A nanobody against a Nitrosopumilus output domain

The surface this nanobody covers is mostly helical, with a short loop at one edge. It mixes leucine, alanine and aromatic side chains with charged and polar ones, and belongs to an archaeal protein, the Nitrosopumilus output domain-containing protein. Every structure and binding outcome here comes from a model, and none has been measured.

Target sequence: MIRYTNNDLLHKALVCLAIETALIEIGKPVYDKVLNDLFEKYHCYLTDCYEHPEYLNEVLRGLYGNSHEVIVKSIKKQLEEFSYKKPVERFLQAISQ

Starting nanobody: DVQLVESGGGLVQPGGSLRLSCAASGDKGIPNLMGWYRQAPGKQRELVATITSMLDEVYADSVKGRFTISRDNAKNTVYLQMNSLRPEDTAVYYCNALRRDENGRWRDYWGQGTLVTVSS

Structure prediction before any mutation:
Amino acid sequence: MIRYTNNDLLHKALVCLAIETALIEIGKPVYDKVLNDLFEKYHCYLTDCYEHPEYLNEVLRGLYGNSHEVIVKSIKKQLEEFSYKKPVERFLQAISQ
Amino acid sequence: DVQLVESGGGLVQPGGSLRLSCAASGDKGIPNLMGWYRQAPGKQRELVATITSMLDEVYADSVKGRFTISRDNAKNTVYLQMNSLRPEDTAVYYCNALRRDENGRWRDYWGQGTLVTVSS
């Protein structure tokens, strides 16, 4: 079970930072609502969205419909410097669906 | 432009506890991400735990349930409570901070490290 590296853990932390930064830039109420819905629906936290980008995508779509794309674009902007890393690229692709 | 000062390292027996502190100072705002790395002799530096300014926590699997990261944004200080310590936790522990610069780019900063030794 030594598939995980500290590099992967760093990517998880950076993704979490990107999501919260994007949400807070819109507003604290948006941040709070997304966290609440993730916990209520999936019993998870923002840090779990790295491994489960579909949870984040479903919560954003459910709350904001087509407007969720603005949030996705903001997250992409926050991760722009790291998007050349394969795990970050995969995360960004998954939330873009 | 961010200075990090670690404290709290020392010698402890297996099963013991230590609390590390890292005070961030500088002429800029609160770092967006702070955390702890460790480096054991002959090994690469590895991430132990991180915490955002919104208090979201990430842990390495090897420390989950034993270590707790916390942050006091008013004091610009991050803590690592280390419980149920094992010999494998012996390492130099480094504080790290990630901050956005004036151009919107991420920059990281490192402390000098504090030694933790877990031995009988």

Numbering runs sequentially along each chain, with no antibody scheme. At the start, the binder's CDR2 lies across the target's Ala13, Cys16, Leu17 and Glu20, its CDR3 reaches Gln78, Glu81 and Phe82, and its framework Leu47 rests on Leu9 and Leu10. Each step mutates the baseline, meaning the best design so far, and is compared with it.

We begin with E57L, in CDR2. In this variant, predicted recognition of the target is intact. The binder's Glu57 only grazes the target's Thr47, and leucine does the same. A side chain so little engaged probably gains nothing by becoming hydrophobic. The baseline stays.

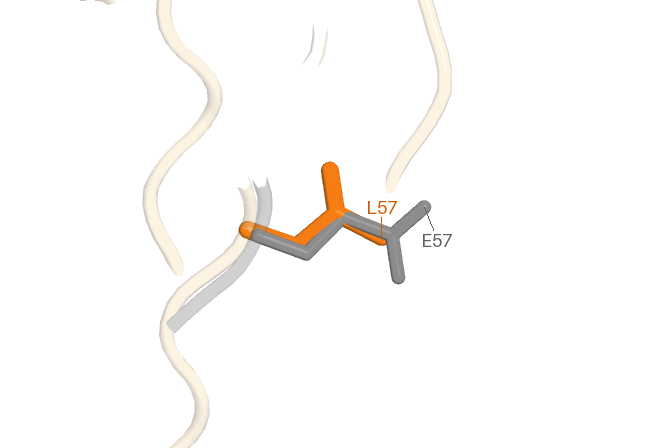
E57L, with no target residue near enough to draw; close-ups show the old side chain in gray, the new in orange and target residues in blue. Dashes in these pictures mark polar contacts in a single prediction; only those that persist from model to model count as bonds in the text.

If Y59N is engineered into CDR2, the target is expected to find the binder an essentially unchanged partner. Tyrosine and asparagine both just brush the target's Leu9, so the ring seems to add little. Elsewhere, the binder's Tyr37 meets the target's Tyr4, while its Thr50 leaves the target's Ala13. The mutation is not kept.

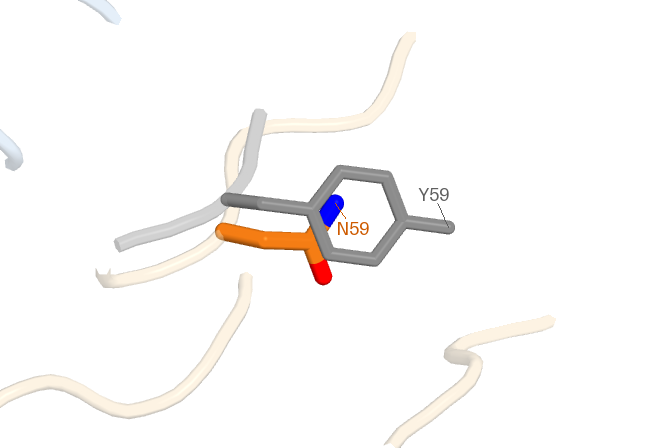
Y59N, with no target residue within drawing range.

If V58W is applied, also in CDR2, predicted binding stays flat. The binder's Val58 sits against the target's Leu9, Lys12, Ala13 and Thr47, and tryptophan extends this to Cys16. However, the binder's Thr52 loses its hydrogen bond to the target's Glu20, and its Thr50 again leaves Ala13. The large ring may cost its neighbors as much as it gains, and valine remains.

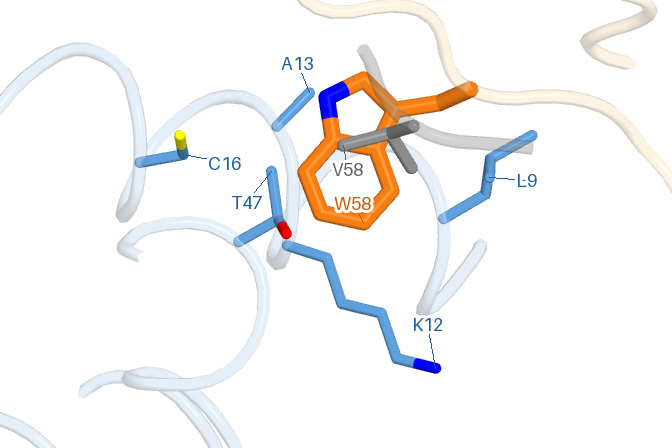
V58W beside the target's Leu9, Lys12, Ala13, Cys16 and Thr47.

Together, L33W in CDR1 and L98I in CDR3 are expected to lower affinity sharply. Both original leucines touch the target only lightly, near its Leu17. Trp33 now presses against the target's Ala13, Cys16 and Leu17, and Ile98 against Leu17, but the whole binder moves. Its Leu47, Thr50 and Thr52 lose their contacts with the target's Leu10, Ala13 and Leu17, respectively. Added bulk may be levering it out of place, though we cannot separate the two mutations. Both are dropped.

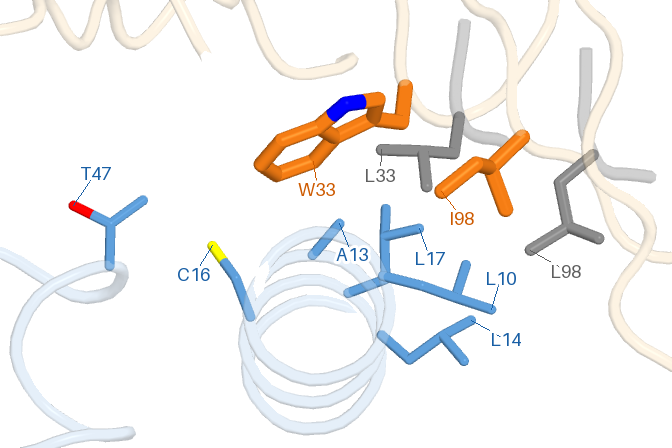
L33W and L98I near the target's Ala13, Leu14, Cys16 and Leu17.

Now compare the CDR2 variant T52K with the baseline: it is predicted to bind far more weakly. The binder's Thr52 nestles against the target's Leu17 and hydrogen-bonds to its Glu20. Lysine might seem a natural partner for that glutamate, yet the model finds no reliable placement for the variant. The likely lesson is that this site needs a short side chain, so threonine stays.

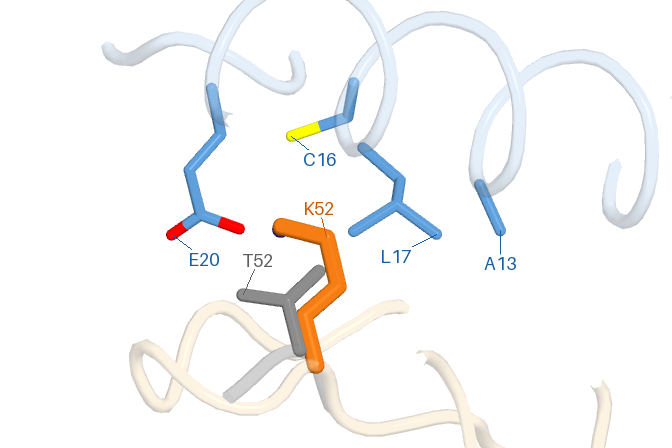
T52K with the target's Ala13, Cys16, Leu17 and Glu20.

In the W106L variant, in CDR3, modelled recognition of the target is better. Tryptophan lies against the target's Leu17 and Phe82 and makes a backbone hydrogen bond to its Glu81. Leucine suits the same hydrophobic patch and preserves all of this, so the contacts do not explain the gain. This variant becomes the baseline.

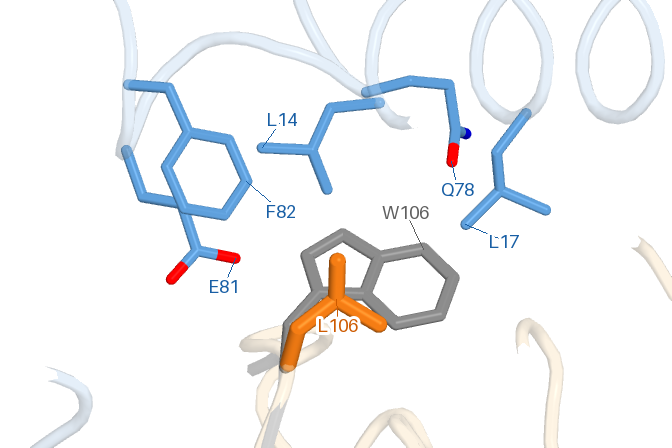
W106L among the target's Leu14, Leu17, Gln78, Glu81 and Phe82.

If T52H and V58D in CDR2 are introduced with R100T in CDR3, the target is expected to find a much looser partner. No dependable binding arrangement emerges. In the baseline, Thr52 holds the target's Glu20, Val58 covers the patch around its Leu9 and Ala13, and Arg100 hydrogen-bonds to its Gln78 and forms a salt bridge with its Glu81. Crowding at 52, a charge on a largely nonpolar patch and a shortened reach at 100 could each contribute. None is kept.

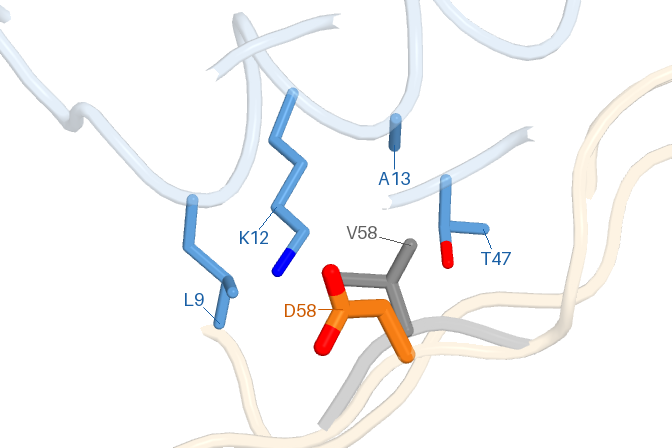
V58D, laid onto the earlier design's pose, with the target's Leu9, Lys12, Ala13 and Thr47.

With G104Y applied to CDR3, computed binding holds level. Glycine merely skims the target's Glu81, whereas tyrosine lies along its Lys77 and Gln78 and hydrogen-bonds to Glu25 and Gln78. Meanwhile the binder's Asp108 comes off the target's Ile2. New contacts need not mean a net gain, and the baseline stands.

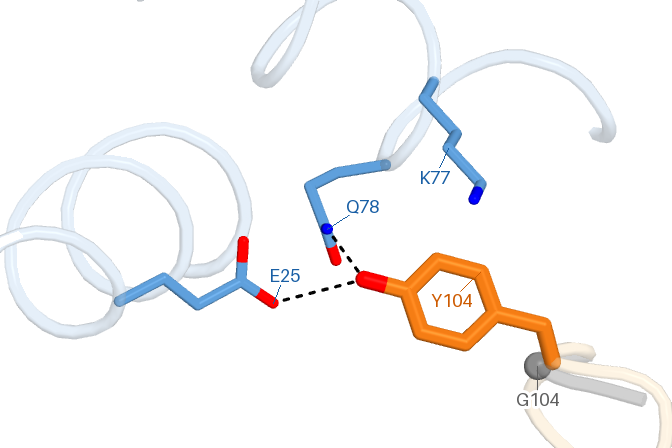
G104Y with the target's Glu25, Lys77 and Gln78.

S53L in CDR2, paired with R100Q in CDR3, is expected to leave affinity about intact. Leucine, like serine, only skirts the target's Glu20, although the binder's Met54 gains a backbone hydrogen bond to it. Gln100 gives up arginine's salt bridge to the target's Glu81 and its bond to the Gln78 backbone, but still hydrogen-bonds to Gln78. That remaining polar link may be enough. The pair is not carried forward.

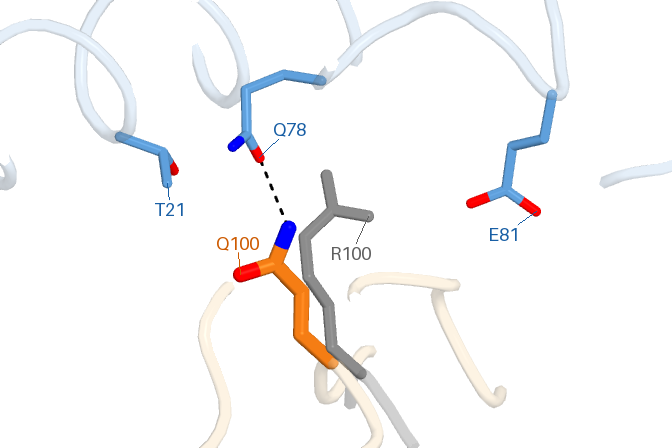
R100Q facing the target's Thr21, Gln78 and Glu81.

Set against the baseline, a variant with T50I and T52Y in CDR2 and G104L in CDR3 is predicted to bind much more weakly. Ile50 adds the target's Leu10 to threonine's Ala13 contact, and Leu104 reaches its Lys77. Tyr52 spreads over the target's Cys16, Leu17 and Glu20 but lacks threonine's hydrogen bond. The binder's Met54 also loses the target's Glu20 and Ile24, and its Asn32 loses Leu17. This fits the idea that bulk at 52 displaces its neighbors, though the mutations share the outcome. All are discarded.

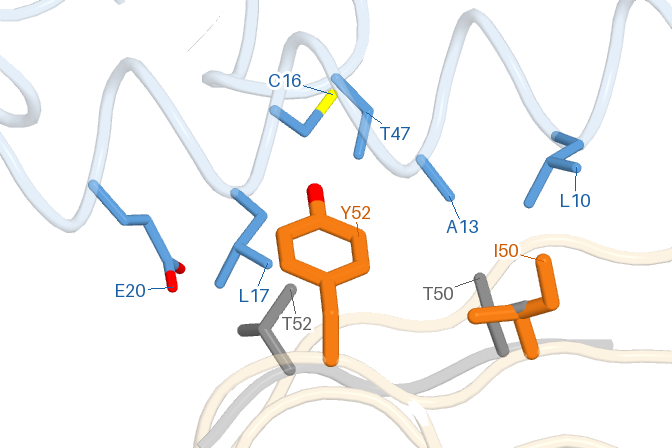
T52Y and T50I over the target's Leu10, Ala13, Cys16, Leu17 and Glu20.

In the variant combining M54H in CDR2 with R100T, predicted recognition is far poorer. The binder's flexible Met54 stretches across the target's Glu20, Ile24, Lys28 and Tyr31. Histidine hydrogen-bonds to Glu20 and retains Ile24, but misses Lys28 and Tyr31. Thr100, much shorter than arginine, makes no lasting contact. Either loss could matter, and neither mutation is kept.

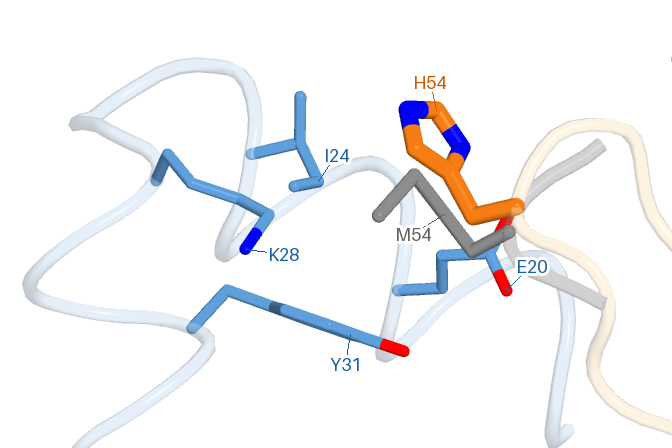
M54H with the target's Glu20, Ile24, Lys28 and Tyr31.

If D56N in CDR2 is engineered in alongside G104Y and L106W in CDR3, the target is expected to find a tighter partner. The binder's Asp56 holds a negative charge near the target's negative Glu20. Neutral asparagine hydrogen-bonds to Glu20 instead, keeps the Cys16 contact and Tyr31 hydrogen bond, and adds contact with the target's Leu46. Tyr104 has no persistent contact this time, while the restored Trp106 keeps leucine's interactions and adds a hydrogen bond to the target's Gln78 backbone. Relief of charge repulsion is a plausible explanation, but D56N is never tried alone. All three enter the baseline.

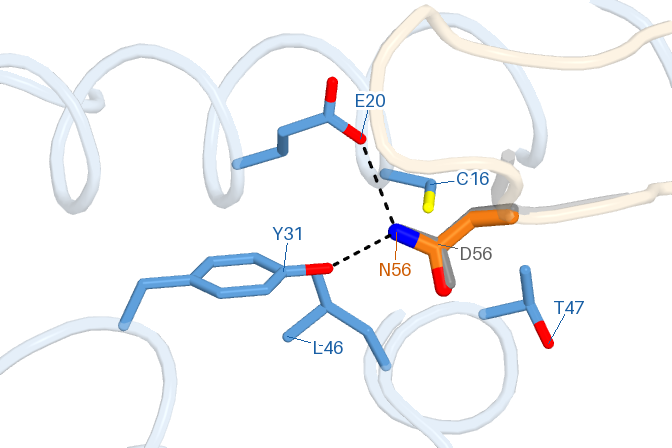
D56N among the target's Cys16, Glu20, Tyr31, Leu46 and Thr47.

Apply N32E in CDR1 and N96S in CDR3, and predicted binding stays about flat. Glu32 leans on the target's Leu17 as asparagine does, and Ser96 loses only a faint touch on its Ile2. The binder's Leu33 also slips off Leu17. Neither original amide seems essential, and the baseline is unchanged.

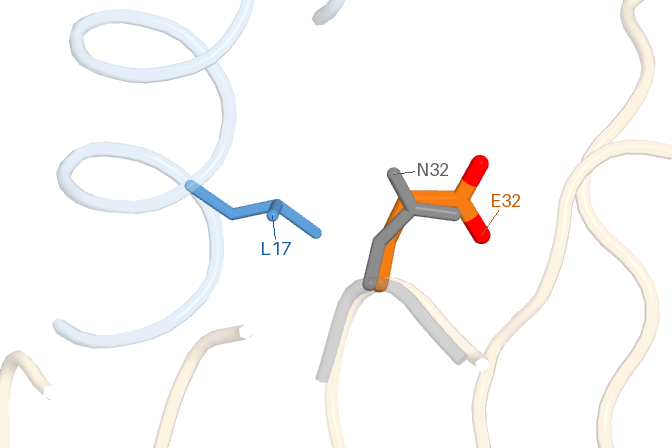
N32E next to the target's Leu17.

S53L together with D108V, in CDR3, is expected to raise affinity. Ser53 now hydrogen-bonds to the target's Glu20, and leucine keeps a bond through the backbone. Asp108 hydrogen-bonds to the backbone of the target's Met1 and Ile2, whereas valine makes no stable contact. Elsewhere in CDR3, Arg100 gains a bond to the target's Lys77 backbone and a salt bridge to its Glu81, which Arg105 also meets. Releasing the target's N-terminus may let the loop settle better, but neither mutation can be credited alone. Both join the baseline.

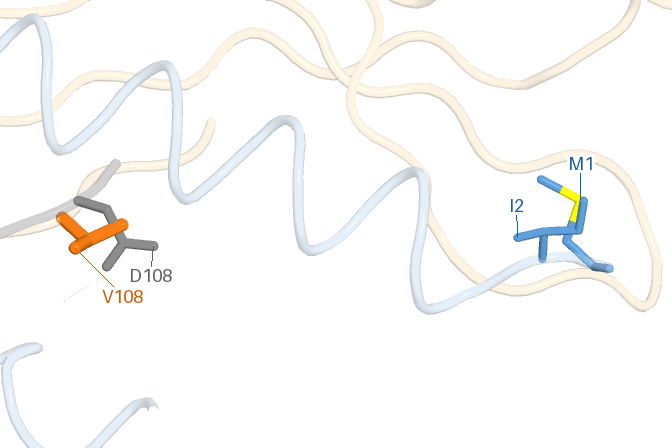
D108V near the target's Met1 and Ile2.

Next come T50F in CDR2 with R100Y and R105H in CDR3: against the baseline, this variant is predicted to bind more weakly. Phe50 reaches the target's Leu10 as well as Ala13, but the binder's Asn56 and Val58 lose the target's Leu46 and Thr47. Tyr100 forfeits arginine's hydrogen bonds and salt bridge, and His105 largely withdraws from the target's Glu81. Losing CDR3's polar grip may account for part of the decline. The baseline holds.

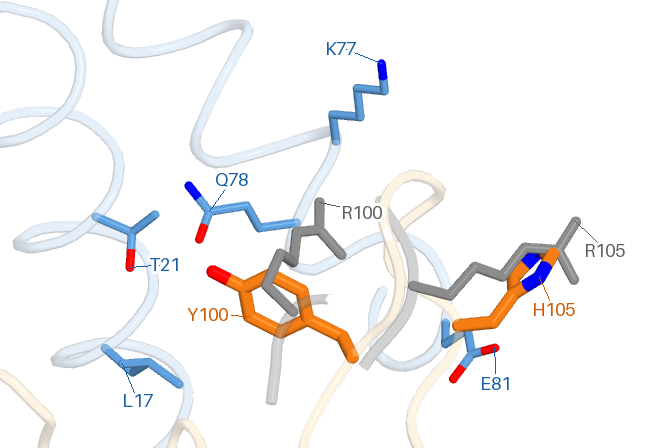
R100Y and R105H with the target's Leu17, Thr21, Lys77, Gln78 and Glu81.

In the E57H variant, computed recognition is essentially intact. Histidine, like glutamate and leucine, makes only glancing contact with the target's Thr47, so this position appears tolerant. Glutamate stays.

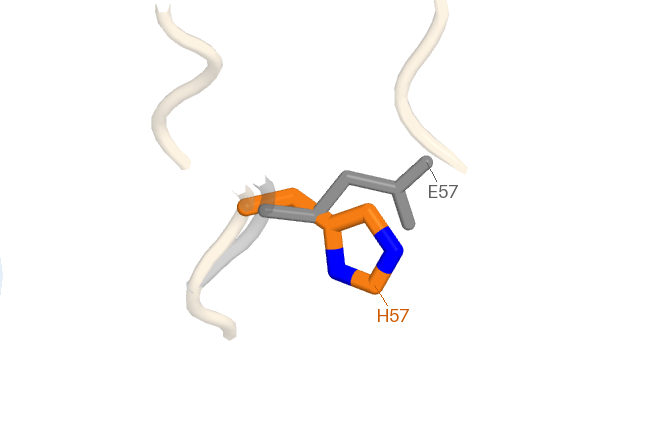
E57H, with no target residue close enough to show.

If P31I in CDR1 is combined with R100Q and W106L, the target is expected to find much the same partner. Neither proline nor isoleucine at 31 engages it steadily. Gln100 again keeps a hydrogen bond to the target's Gln78 without the salt bridge. Leu106 retains the target's Phe82 and Glu81 but loses Leu17 and the Gln78 backbone, while the binder's Tyr104 gains a bond to the target's Glu25. The earlier benefit of W106L does not show in this combination, which is not kept.

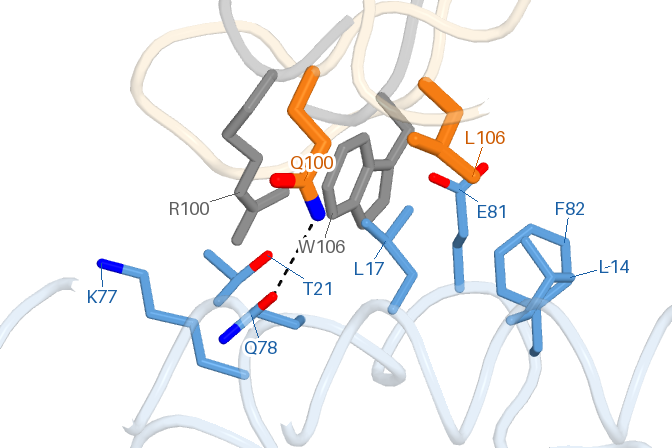
W106L and R100Q with the target's Leu17, Lys77, Gln78, Glu81 and Phe82.

The best design overall carries S53L, D56N, G104Y and D108V, with the original tryptophan back at 106. It is predicted to bind far better than the start, and its interface is modelled with confidence.

Final nanobody: DVQLVESGGGLVQPGGSLRLSCAASGDKGIPNLMGWYRQAPGKQRELVATITLMLNEVYADSVKGRFTISRDNAKNTVYLQMNSLRPEDTAVYYCNALRRDENYRWRVYWGQGTLVTVSS

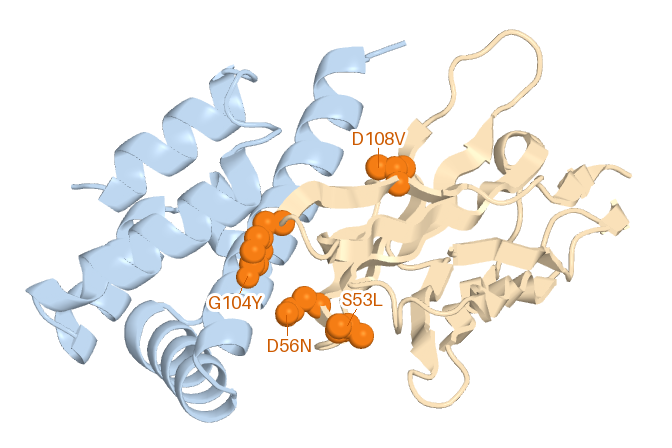
The whole final complex, with the target in pale blue, the binder in pale orange and side chains that differ from the start as orange spheres.

The predictions favor a binder whose CDR2 surrounds the target's Glu20 with neutral hydrogen-bond donors: a small threonine at 52, the backbone at 53 and 54, and asparagine at 56. They favor a long, flexible methionine at 54 reaching the target's Ile24, Lys28 and Tyr31, with Leu47, Thr50 and Val58 covering the target's Leu9, Leu10 and Ala13. In CDR3, they favor tryptophan or leucine at 106 against the target's Phe82, and arginine or glutamine at 100 to bond with its Gln78. Binder positions 57 and 59 look permissive. The clearest thing to avoid is a large side chain at 52. On less direct evidence, from combined mutations, the predictions also disfavor bulk at 33 or 50, acids at 56 or 58, histidine at 54, and threonine or tyrosine at 100.